# Fitting a minibinder to an Xre family regulator

Oily side chains gain from being buried, while charges and backbone groups give up water at a cost unless they find a new partner. This site on an Xre family transcriptional regulator from Oryzihumus presents both kinds of chemistry, with hydrophobic helices beside loops that carry acidic residues.

Target sequence: MASDFARVLGARLRSVRTQQGLSLQAVQDRSEGRFKAVVVGSWERGDRAVTVERLAELARFYGVALAALLPDGGGVPGAAPDTAYGLDLRALARLQGEPTQALERYAATLRSQRGEDSPELPLTEEDLRALASIHQVDTARMLQMLRGWGVLVDTPASRVSS

Starting 65-residue minibinder: HESDAAAARRLRRRRGRLARMIVAHVQRYAGVPGDNVPVQGRFEELLRAHHETSVELKAVERRLQ

Predicted starting complex, target first:
């Protein structure tokens, strides 16, 4: 629903952090406590909306243009998270057969580790490489397989540049 | 089709305008404490509009595939 702008904004914040390879603890440590891991986590889950003041501070801390922290990535080149893809978890749950079992286990592990409750699970480039390794293919083939299974989701930002 | 293509262009322009408004708002009020209700309320209003525009644009783009 439309009332979930805080959750959508939070997902974007998480995407930016993870693209930079930072854990929540690393954000706290590198900011010398200006950003507490628990608080950043709550913003990322959408438990509360980040304030104007704190969003501006986060942009400076991550070294990105403010537009890069907007939902959809704002279309800002180079500063946007690398999560161009995601898994549609509802579609994945409806698949049957042995070829998708490894994908299901990987997705379940990520969801558990990230604490996400979204029906779409963002895939970093590292996740894509891990999945490709598990399936013994390169990343291009892995994307073809995910698309063929109907579980691949593109981000809106990557589709609006044209 | 032309109408869906035109709608997509129109929605992309609106989304871009909203993004610029959000950026300007945050830059202007970055020094204002987070408990300023009018400043935060306006920010969330713009975010909601941006999100709604993005949802509509995604629907139009899907029809253009």
């Amino acid at each position: 629903m439309a009332s979930d702008f805080a959750r959508v904004l939070g997902a974007r914040l998480r995407s930016v952090r993870t693209q930079q390879g930072l854990s929540l603890q690393a954000v706290q440590d590198r900011s010398e406590g200006r950003f507490k891991a628990v608080v950043v986590g709550s913003w990322e889950r959408g438990d509360r909306a980040v304030t104007v003041e704190r969003l501006a501070e986060l942009a400076r801390f991550y070294g990105v243009a403010l537009a890069a922290l907007l939902p959809d990535g704002g279309g800002v080149p180079g500063a946007a998270p690398d999560t161009a893809y995601g898994l549609d978890l509802r579609a994945l749950a409806r698949l049957q057969g042995e070829p998708t079992q490894a994908l299901e286990r990987y997705a379940a592990t990520l969801r558990s580790q990230r604490g996400e409750d979204s029906p779409e699970l963002p895939l970093t480039e590292e996740d894509l490489r891990a999945l490709a390794s598990i399936h013994q293919v390169d990343t291009a083939r892995m994307l073809q397989m995910l698309r063929g299974w109907g579980v691949l989701v593109d981000t809106p930002a990557s589709r609006v540049s044209s | 089709h032309e109408s869906d293509a035109a709608a997509a262009r129109r929605l992309r322009r609106r989304r871009g305008r909203l993004a610029r408004m959000i950026v300007a708002h945050v830059q202007r009020y970055a020094g204002v404490p987070g408990d300023n209700v009018p400043v935060q309320g306006r920010f969330e209003e713009l975010l909601r509009a941006h999100h709604e525009t993005s949802v509509e644009l995604k629907a139009v783009e899907r029809r253009l595939q």

All structures and effects described here are computed predictions, untested by experiment. Each mutant is made from, and compared with, the best design so far, called the template. Residues belong to the binder unless marked as the target's.

Mutant 1 combines R12K, A30G and P33D. Arg12 in helix 1 has no stable contact; in the loop, Ala30 grazes target Val52, Glu53 and Ala56, and Pro33 brushes that same glutamate. Predicted binding with these substitutions worsens. The binder shifts, and Asp33 lies near target Glu53, so repulsion between the acids may contribute.

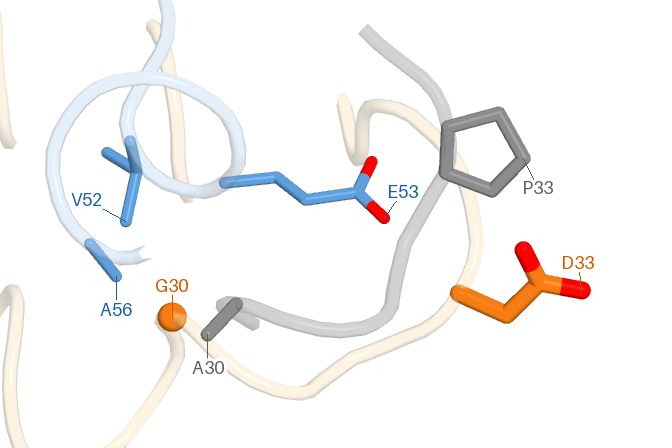
A30G and P33D near target Val52, Glu53 and Ala56, with old side chains gray, new ones orange and target residues blue. The close-ups each come from a single predicted structure, whose polar contacts are dashed; only those that persist from model to model count as bonds in the text.

Mutant 2 makes Q40R and E44F in helix 2. Gln40 hydrogen-bonds to the backbone of target Val50 and Val52, while Glu44 rests on target Phe5. Following these changes, the binder is predicted to bind far more weakly. Phe44 meets target Phe5 and Ala49, but Arg40 finds no lasting partner, making the lost hydrogen bonds a likely cause.

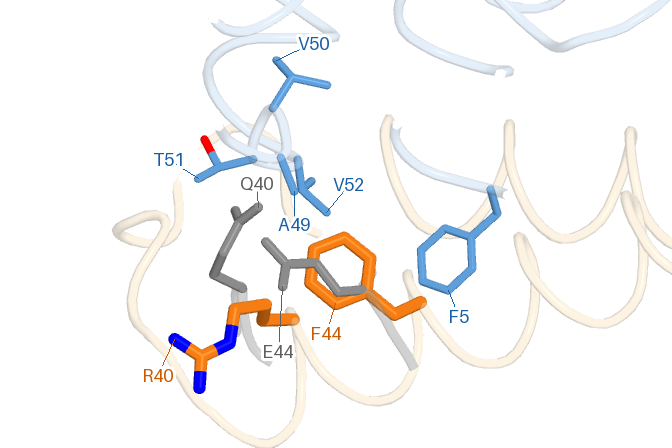
Q40R and E44F with target Phe5, Ala49, Val50 and Val52.

Mutant 3 pairs I22Y with Q40F. Ile22 in helix 1 lies against target Leu70, and Gln40 bonds to the target backbone. The computed binding verdict is strongly unfavorable. No reliable bound arrangement emerges. Phenylalanine cannot replace glutamine's hydrogen bonds, though Tyr22 may share the blame.

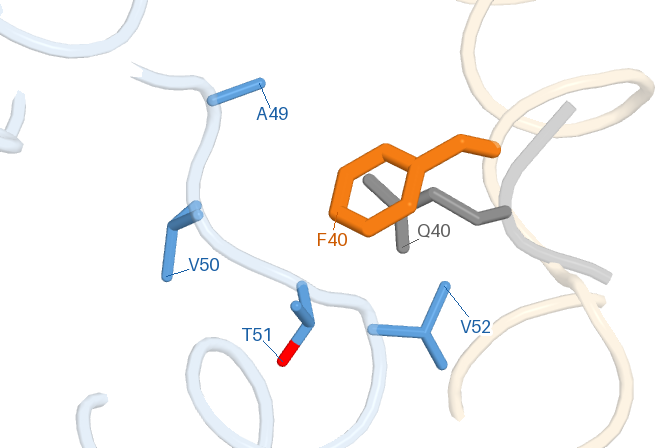
Q40F overlaid on the template's pose, beside target Ala49 through Val52.

Mutant 4 carries V23Q, H25Y and Q40A. In helix 1, Val23 contacts target Leu66 and Ala67, and His25 skims target Val52, one of Gln40's partners. This one is a drop, predicted to bind far worse. Its placement is uncertain, but removing the amide at 40 and making a hydrophobic contact polar could both hurt.

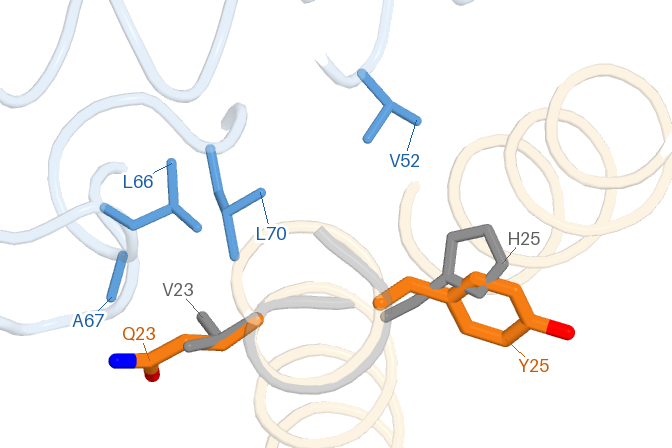
V23Q and H25Y overlaid on the template's pose, near target Val52, Leu66 and Ala67.

Mutant 5 brings A30L, E44A and E61Q. Ala30 sits lightly by target Glu53, Glu44 touches target Phe5, and Glu61 in helix 2 has no regular partner. The predicted call is greatly reduced binding. Without a dependable complex, contacts cannot explain why.

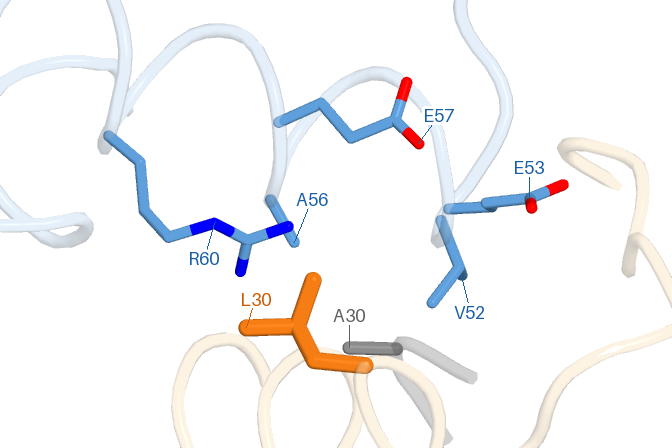
A30L overlaid on the template's pose, near target Val52, Glu53 and Ala56.

Mutant 6 is K58R alone, at a helix 2 lysine with no persistent target contact. The modelled hold is about the same. Arginine keeps the charge and likewise stays unengaged, so the template retains lysine.

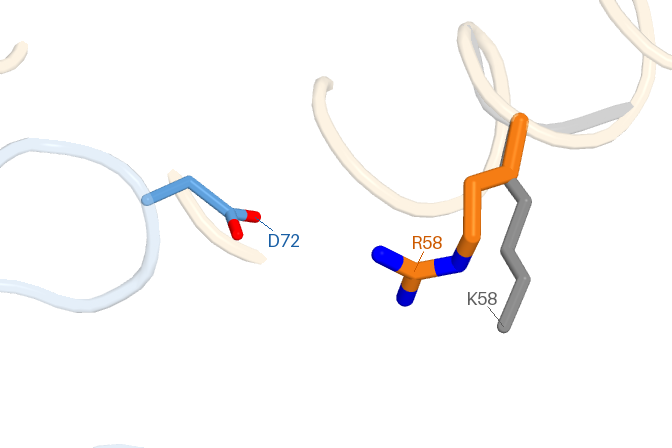
K58R near target Asp72, with the old binder overlaid on the new pose.

Mutant 7 introduces R15W, Y29F and Q40Y. In helix 1, Arg15 forms a salt bridge with target Asp72 and Tyr29 grazes target Val52, whose backbone Gln40 holds. Predicted binding with this trio worsens sharply. The binder cannot be placed with confidence, plausibly because both the salt bridge and the amide are removed.

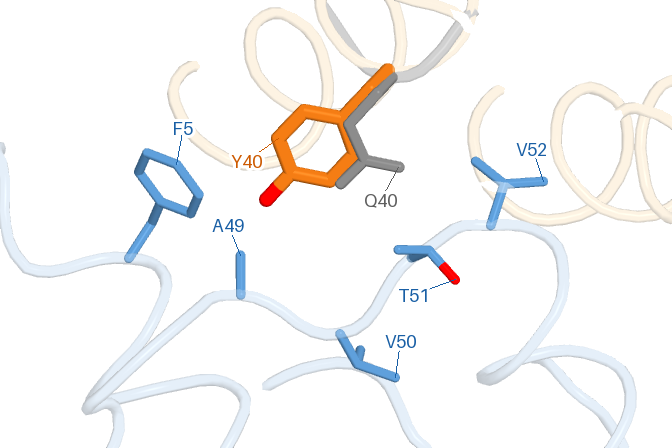
Q40Y overlaid on the template's pose, by target Phe5, Val50 and Val52.

Mutant 8 contains R15V, V23I and V39L. Arg15 pairs with target Asp72, Val23 meets target Leu66 and Ala67, and Val39 in helix 2 leans on target Val52. Following these substitutions, the binder is expected to bind more weakly. In a shifted pose, Ile23 adds target Leu70, but the salt bridge is gone and Leu39 only brushes its partner. The losses apparently outweigh the gain.

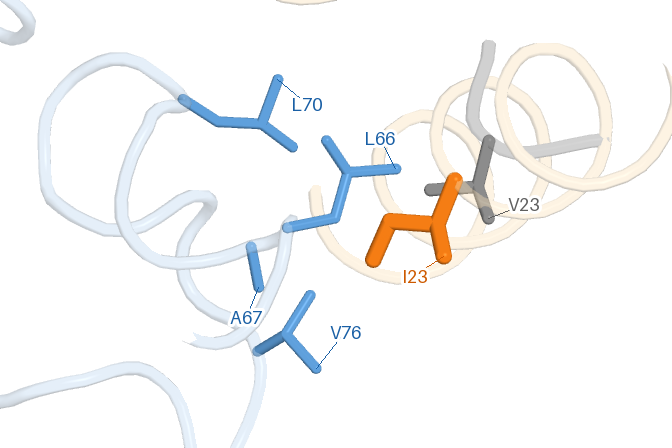
V23I among target Leu66, Ala67, Leu70 and Val76.

Mutant 9 combines Q27E, V32D and L47F. Gln27 in helix 1 skims target Leu66, loop residue Val32 skims target Glu53, and Leu47 in helix 2 contacts target Phe5. The predicted binding verdict is favorable, and all three substitutions enter the template. Phe47 spans target Phe5, Val8, Leu9, Leu70 and Pro71, while the new acids make little or no contact. The binder shifts, bringing Phe43 onto target Phe5 and Leu9 but losing hydrogen bonds from Gly34 to target Glu53 and from Gln40 to target Val50. Fuller hydrophobic packing probably compensates, although L47F is not tested alone.

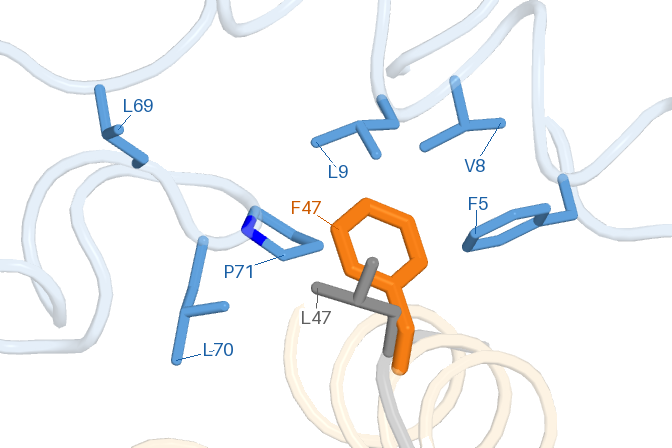
L47F among target Phe5, Val8, Leu9, Leu70 and Pro71, with the old binder overlaid on the new pose.

Mutant 10 makes D32R, F43M and H51W. Asp32 grazes target Glu53. In helix 2, Phe43 covers target Phe5, Leu9, Val52 and Leu55, while His51 touches target Val8 and Pro71 and bonds to the backbone of target Ala157 and Arg159. The mutant is dropped, with weaker predicted binding. Arg32 is unengaged, Met43 loses both leucines, and Trp51 adds target Asp4 but forfeits histidine's hydrogen bonds. Either loss could matter.

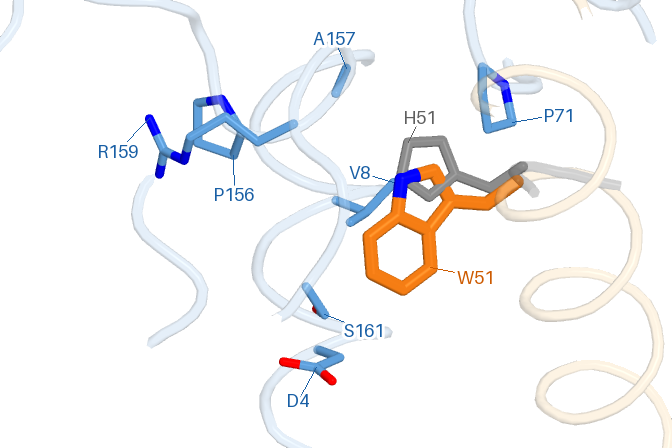
H51W with target Asp4, Val8, Pro71, Ala157 and Arg159.

Mutant 11 carries A19L, Q40N and F43R. Ala19 in helix 1 just reaches target Leu70, Gln40 bonds to target Val52, and Phe43 occupies the adjoining hydrophobic patch. The predicted call is a large loss of binding. No trustworthy pose results; burying arginine would be costly, and asparagine may be too short to reach the backbone.

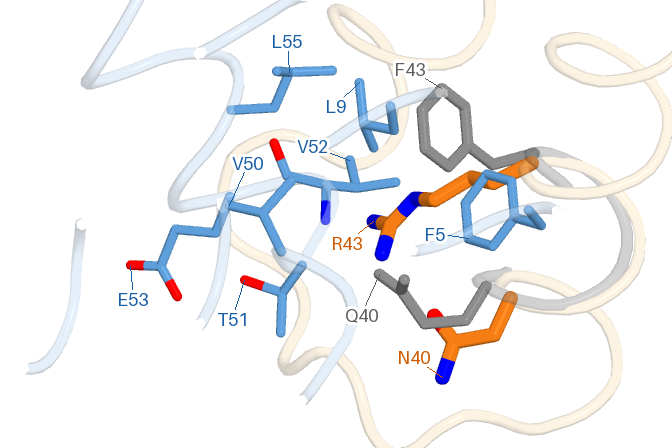
F43R and Q40N overlaid on the template's pose, near target Leu9, Val52 and Leu55.

Mutant 12 is H50Y, at a helix 2 histidine resting on target Leu70 and Pro71. The modelled hold is tighter, and Tyr50 joins the template. It keeps both contacts and hydrogen-bonds to the backbone of target Pro71, probably thanks to its longer reach. Arg15 also regains its salt bridge with target Asp72.

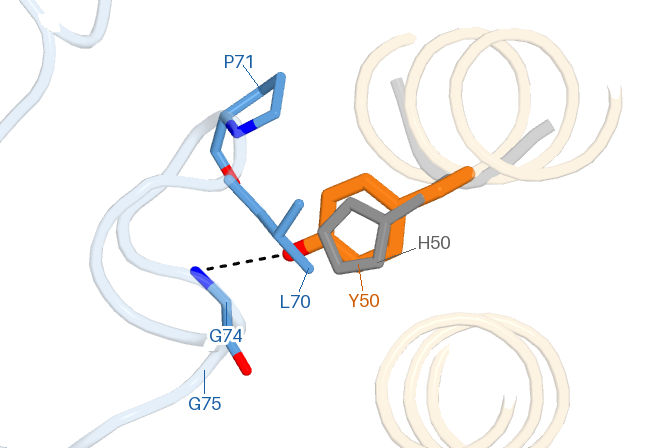
H50Y beside target Leu70, Pro71, Gly74 and Gly75.

Mutant 13 pairs A19L with E44F. Ala19 brushes target Leu70, and Glu44 lies on target Phe5. Predicted binding with this pair worsens. Leu19 reaches target Ala67, Leu70 and Gly73, and Phe44 moves to target Ala49. The binder shifts, however, and Phe43, Phe47 and Tyr50 each lose some packing, which may cost more than the additions return.

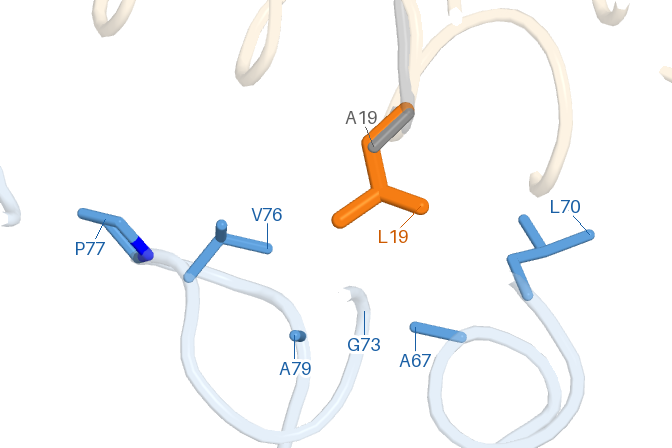
A19L near target Ala67, Leu70 and Gly73, with the old binder overlaid on the new pose.

Mutant 14 is H51Y. His51 now contacts target Val8, Pro71 and Val160 and bonds to the backbone of target Ala157. Following the swap, the binder is predicted to bind about as strongly as before. Tyr51 keeps only target Val8 and Pro71, suggesting that the other contacts add little. The template keeps histidine.

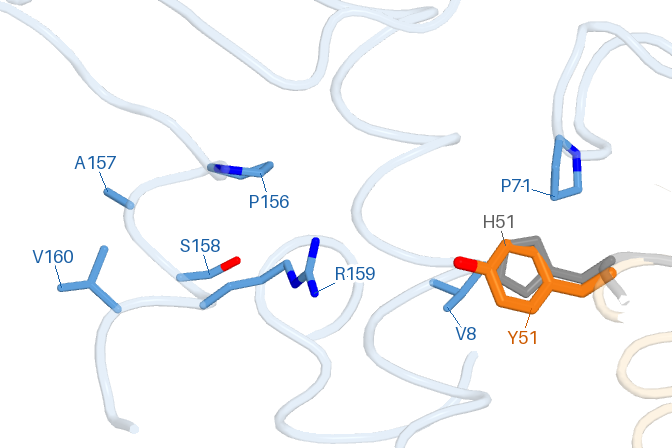
H51Y with target Val8, Pro71, Ala157 and Val160.

Mutant 15 brings P33M, F43Y and F47I. Pro33 grazes target Glu53, and both phenylalanines cover the patch around target Phe5 and Leu9. The computed binding verdict is heavily unfavorable. Met33 has no stable partner, Ile47 retains only target Phe5, and Tyr43 bonds to the backbone of target Val50 but leaves target Phe5 and Leu9. The new bond seems a poor trade for that packing.

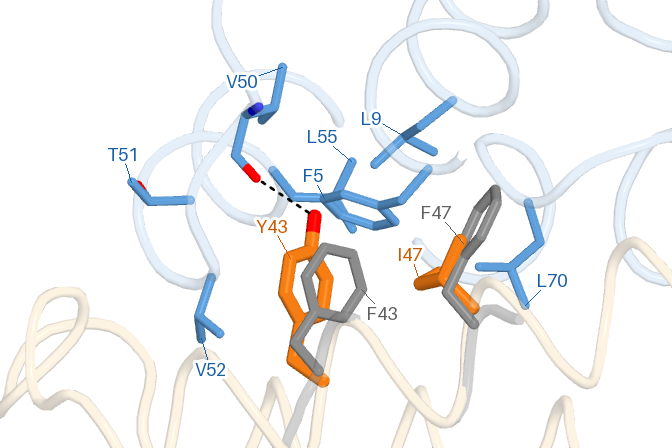
F43Y and F47I with target Phe5, Leu9, Val50 and Leu70.

Mutant 16 isolates A30L, where alanine lightly touches target Val52, Glu53 and Ala56. It is a drop, expected to bind worse. Leu30 makes only glancing contacts, and although Tyr29 gains a hydrogen bond to target Glu53, Val23, Val26 and Val39 all lose packing. The larger loop residue may unseat them.

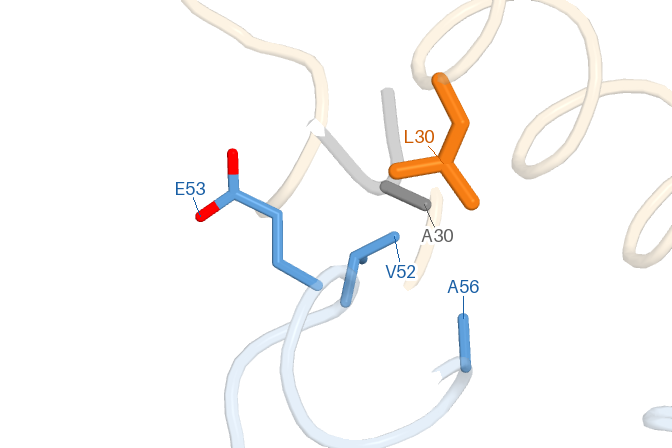
A30L beside target Val52, Glu53 and Ala56.

Mutant 17 isolates F43Y, adding a hydroxyl to the ring that contacts target Phe5, Leu9, Val52 and Leu55. The predicted call is severely reduced binding. Only target Leu9 drops out of contact, so the size of the penalty probably reflects a polar group forced into oily surroundings.

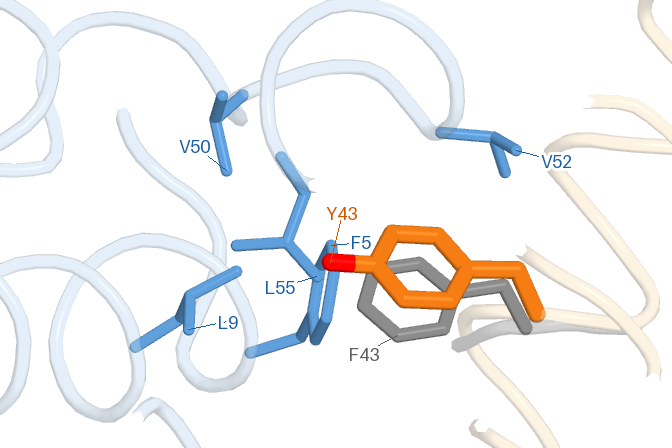
F43Y among target Phe5, Leu9, Val52 and Leu55.

Mutant 18 contains D32V, F47L and Y50H, restoring three starting residues. Asp32 skims target Glu53, Phe47 bridges the target's first helix and its Leu70 loop, and Tyr50 bonds to target Pro71. The modelled hold is looser. The pose shifts, Val32 stays peripheral, Leu47 keeps just target Phe5, and His50 merely grazes the loop. This supports a role for Phe47 and Tyr50.

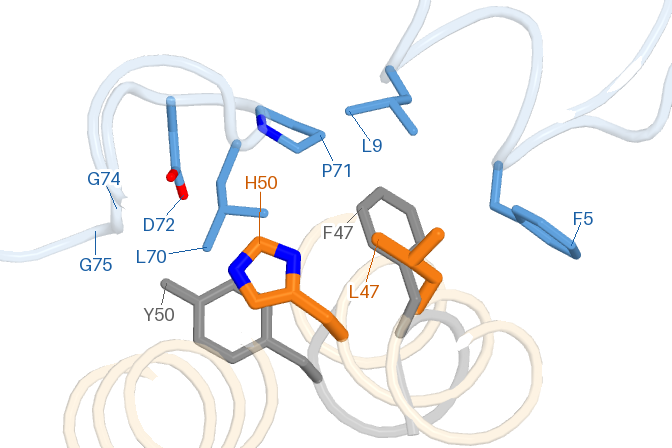
F47L and Y50H with target Phe5, Leu9, Leu70 and Pro71.

Mutant 19 makes E44W and S54R in helix 2. Glu44 rests on target Phe5, and Ser54 scarcely reaches target Asp72. Predicted binding with this pair improves, and both are kept. Trp44 spreads over target Phe5, Ala6, Leu9 and Ala49, while Arg54 lies against target Pro71 and forms salt bridges with target Asp72 and Asp82. Broader burial and charge pairing may both help, but their shares cannot be separated.

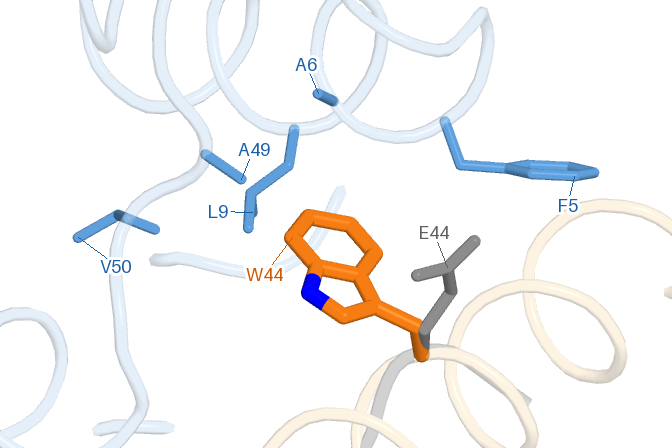
E44W with target Phe5, Ala6, Leu9 and Ala49.

Mutant 19 is the best design overall, predicted to bind far better than the start through a confidently modelled interface. It carries Q27E, V32D, E44W, L47F, H50Y and S54R.

Final sequence: HESDAAAARRLRRRRGRLARMIVAHVERYAGDPGDNVPVQGRFWELFRAYHETRVELKAVERRLQ

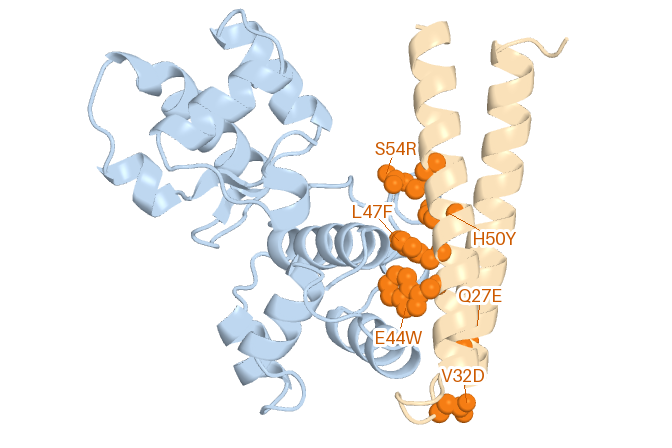
The final complex, with the target pale blue, the binder pale orange and side chains that differ from the start as orange spheres.

For this target, the predictions favor an aromatic face on helix 2: phenylalanine at 43 against target Leu9, Val52 and Leu55, phenylalanine at 47 reaching from target Phe5 to Pro71, and tyrosine at 50 bonding to the target loop's backbone. Tryptophan at 44 and arginine at 54 are favored as a pair, while 51 accepts histidine or tyrosine. Aliphatic Ile22, Val23, Val26 and Val39 complete the packing.

Around that core, the models favor Gln40 against the backbone of target Val52, and positive charges at 15, 54 and 58 near target Asp72. Every mutant replacing Gln40 fares far worse, though each also carries other substitutions. The predictions argue against a hydroxyl or charge at 43 and leucine at 30 and, less directly, against smaller side chains at 47 or an acid at 33 beside target Glu53.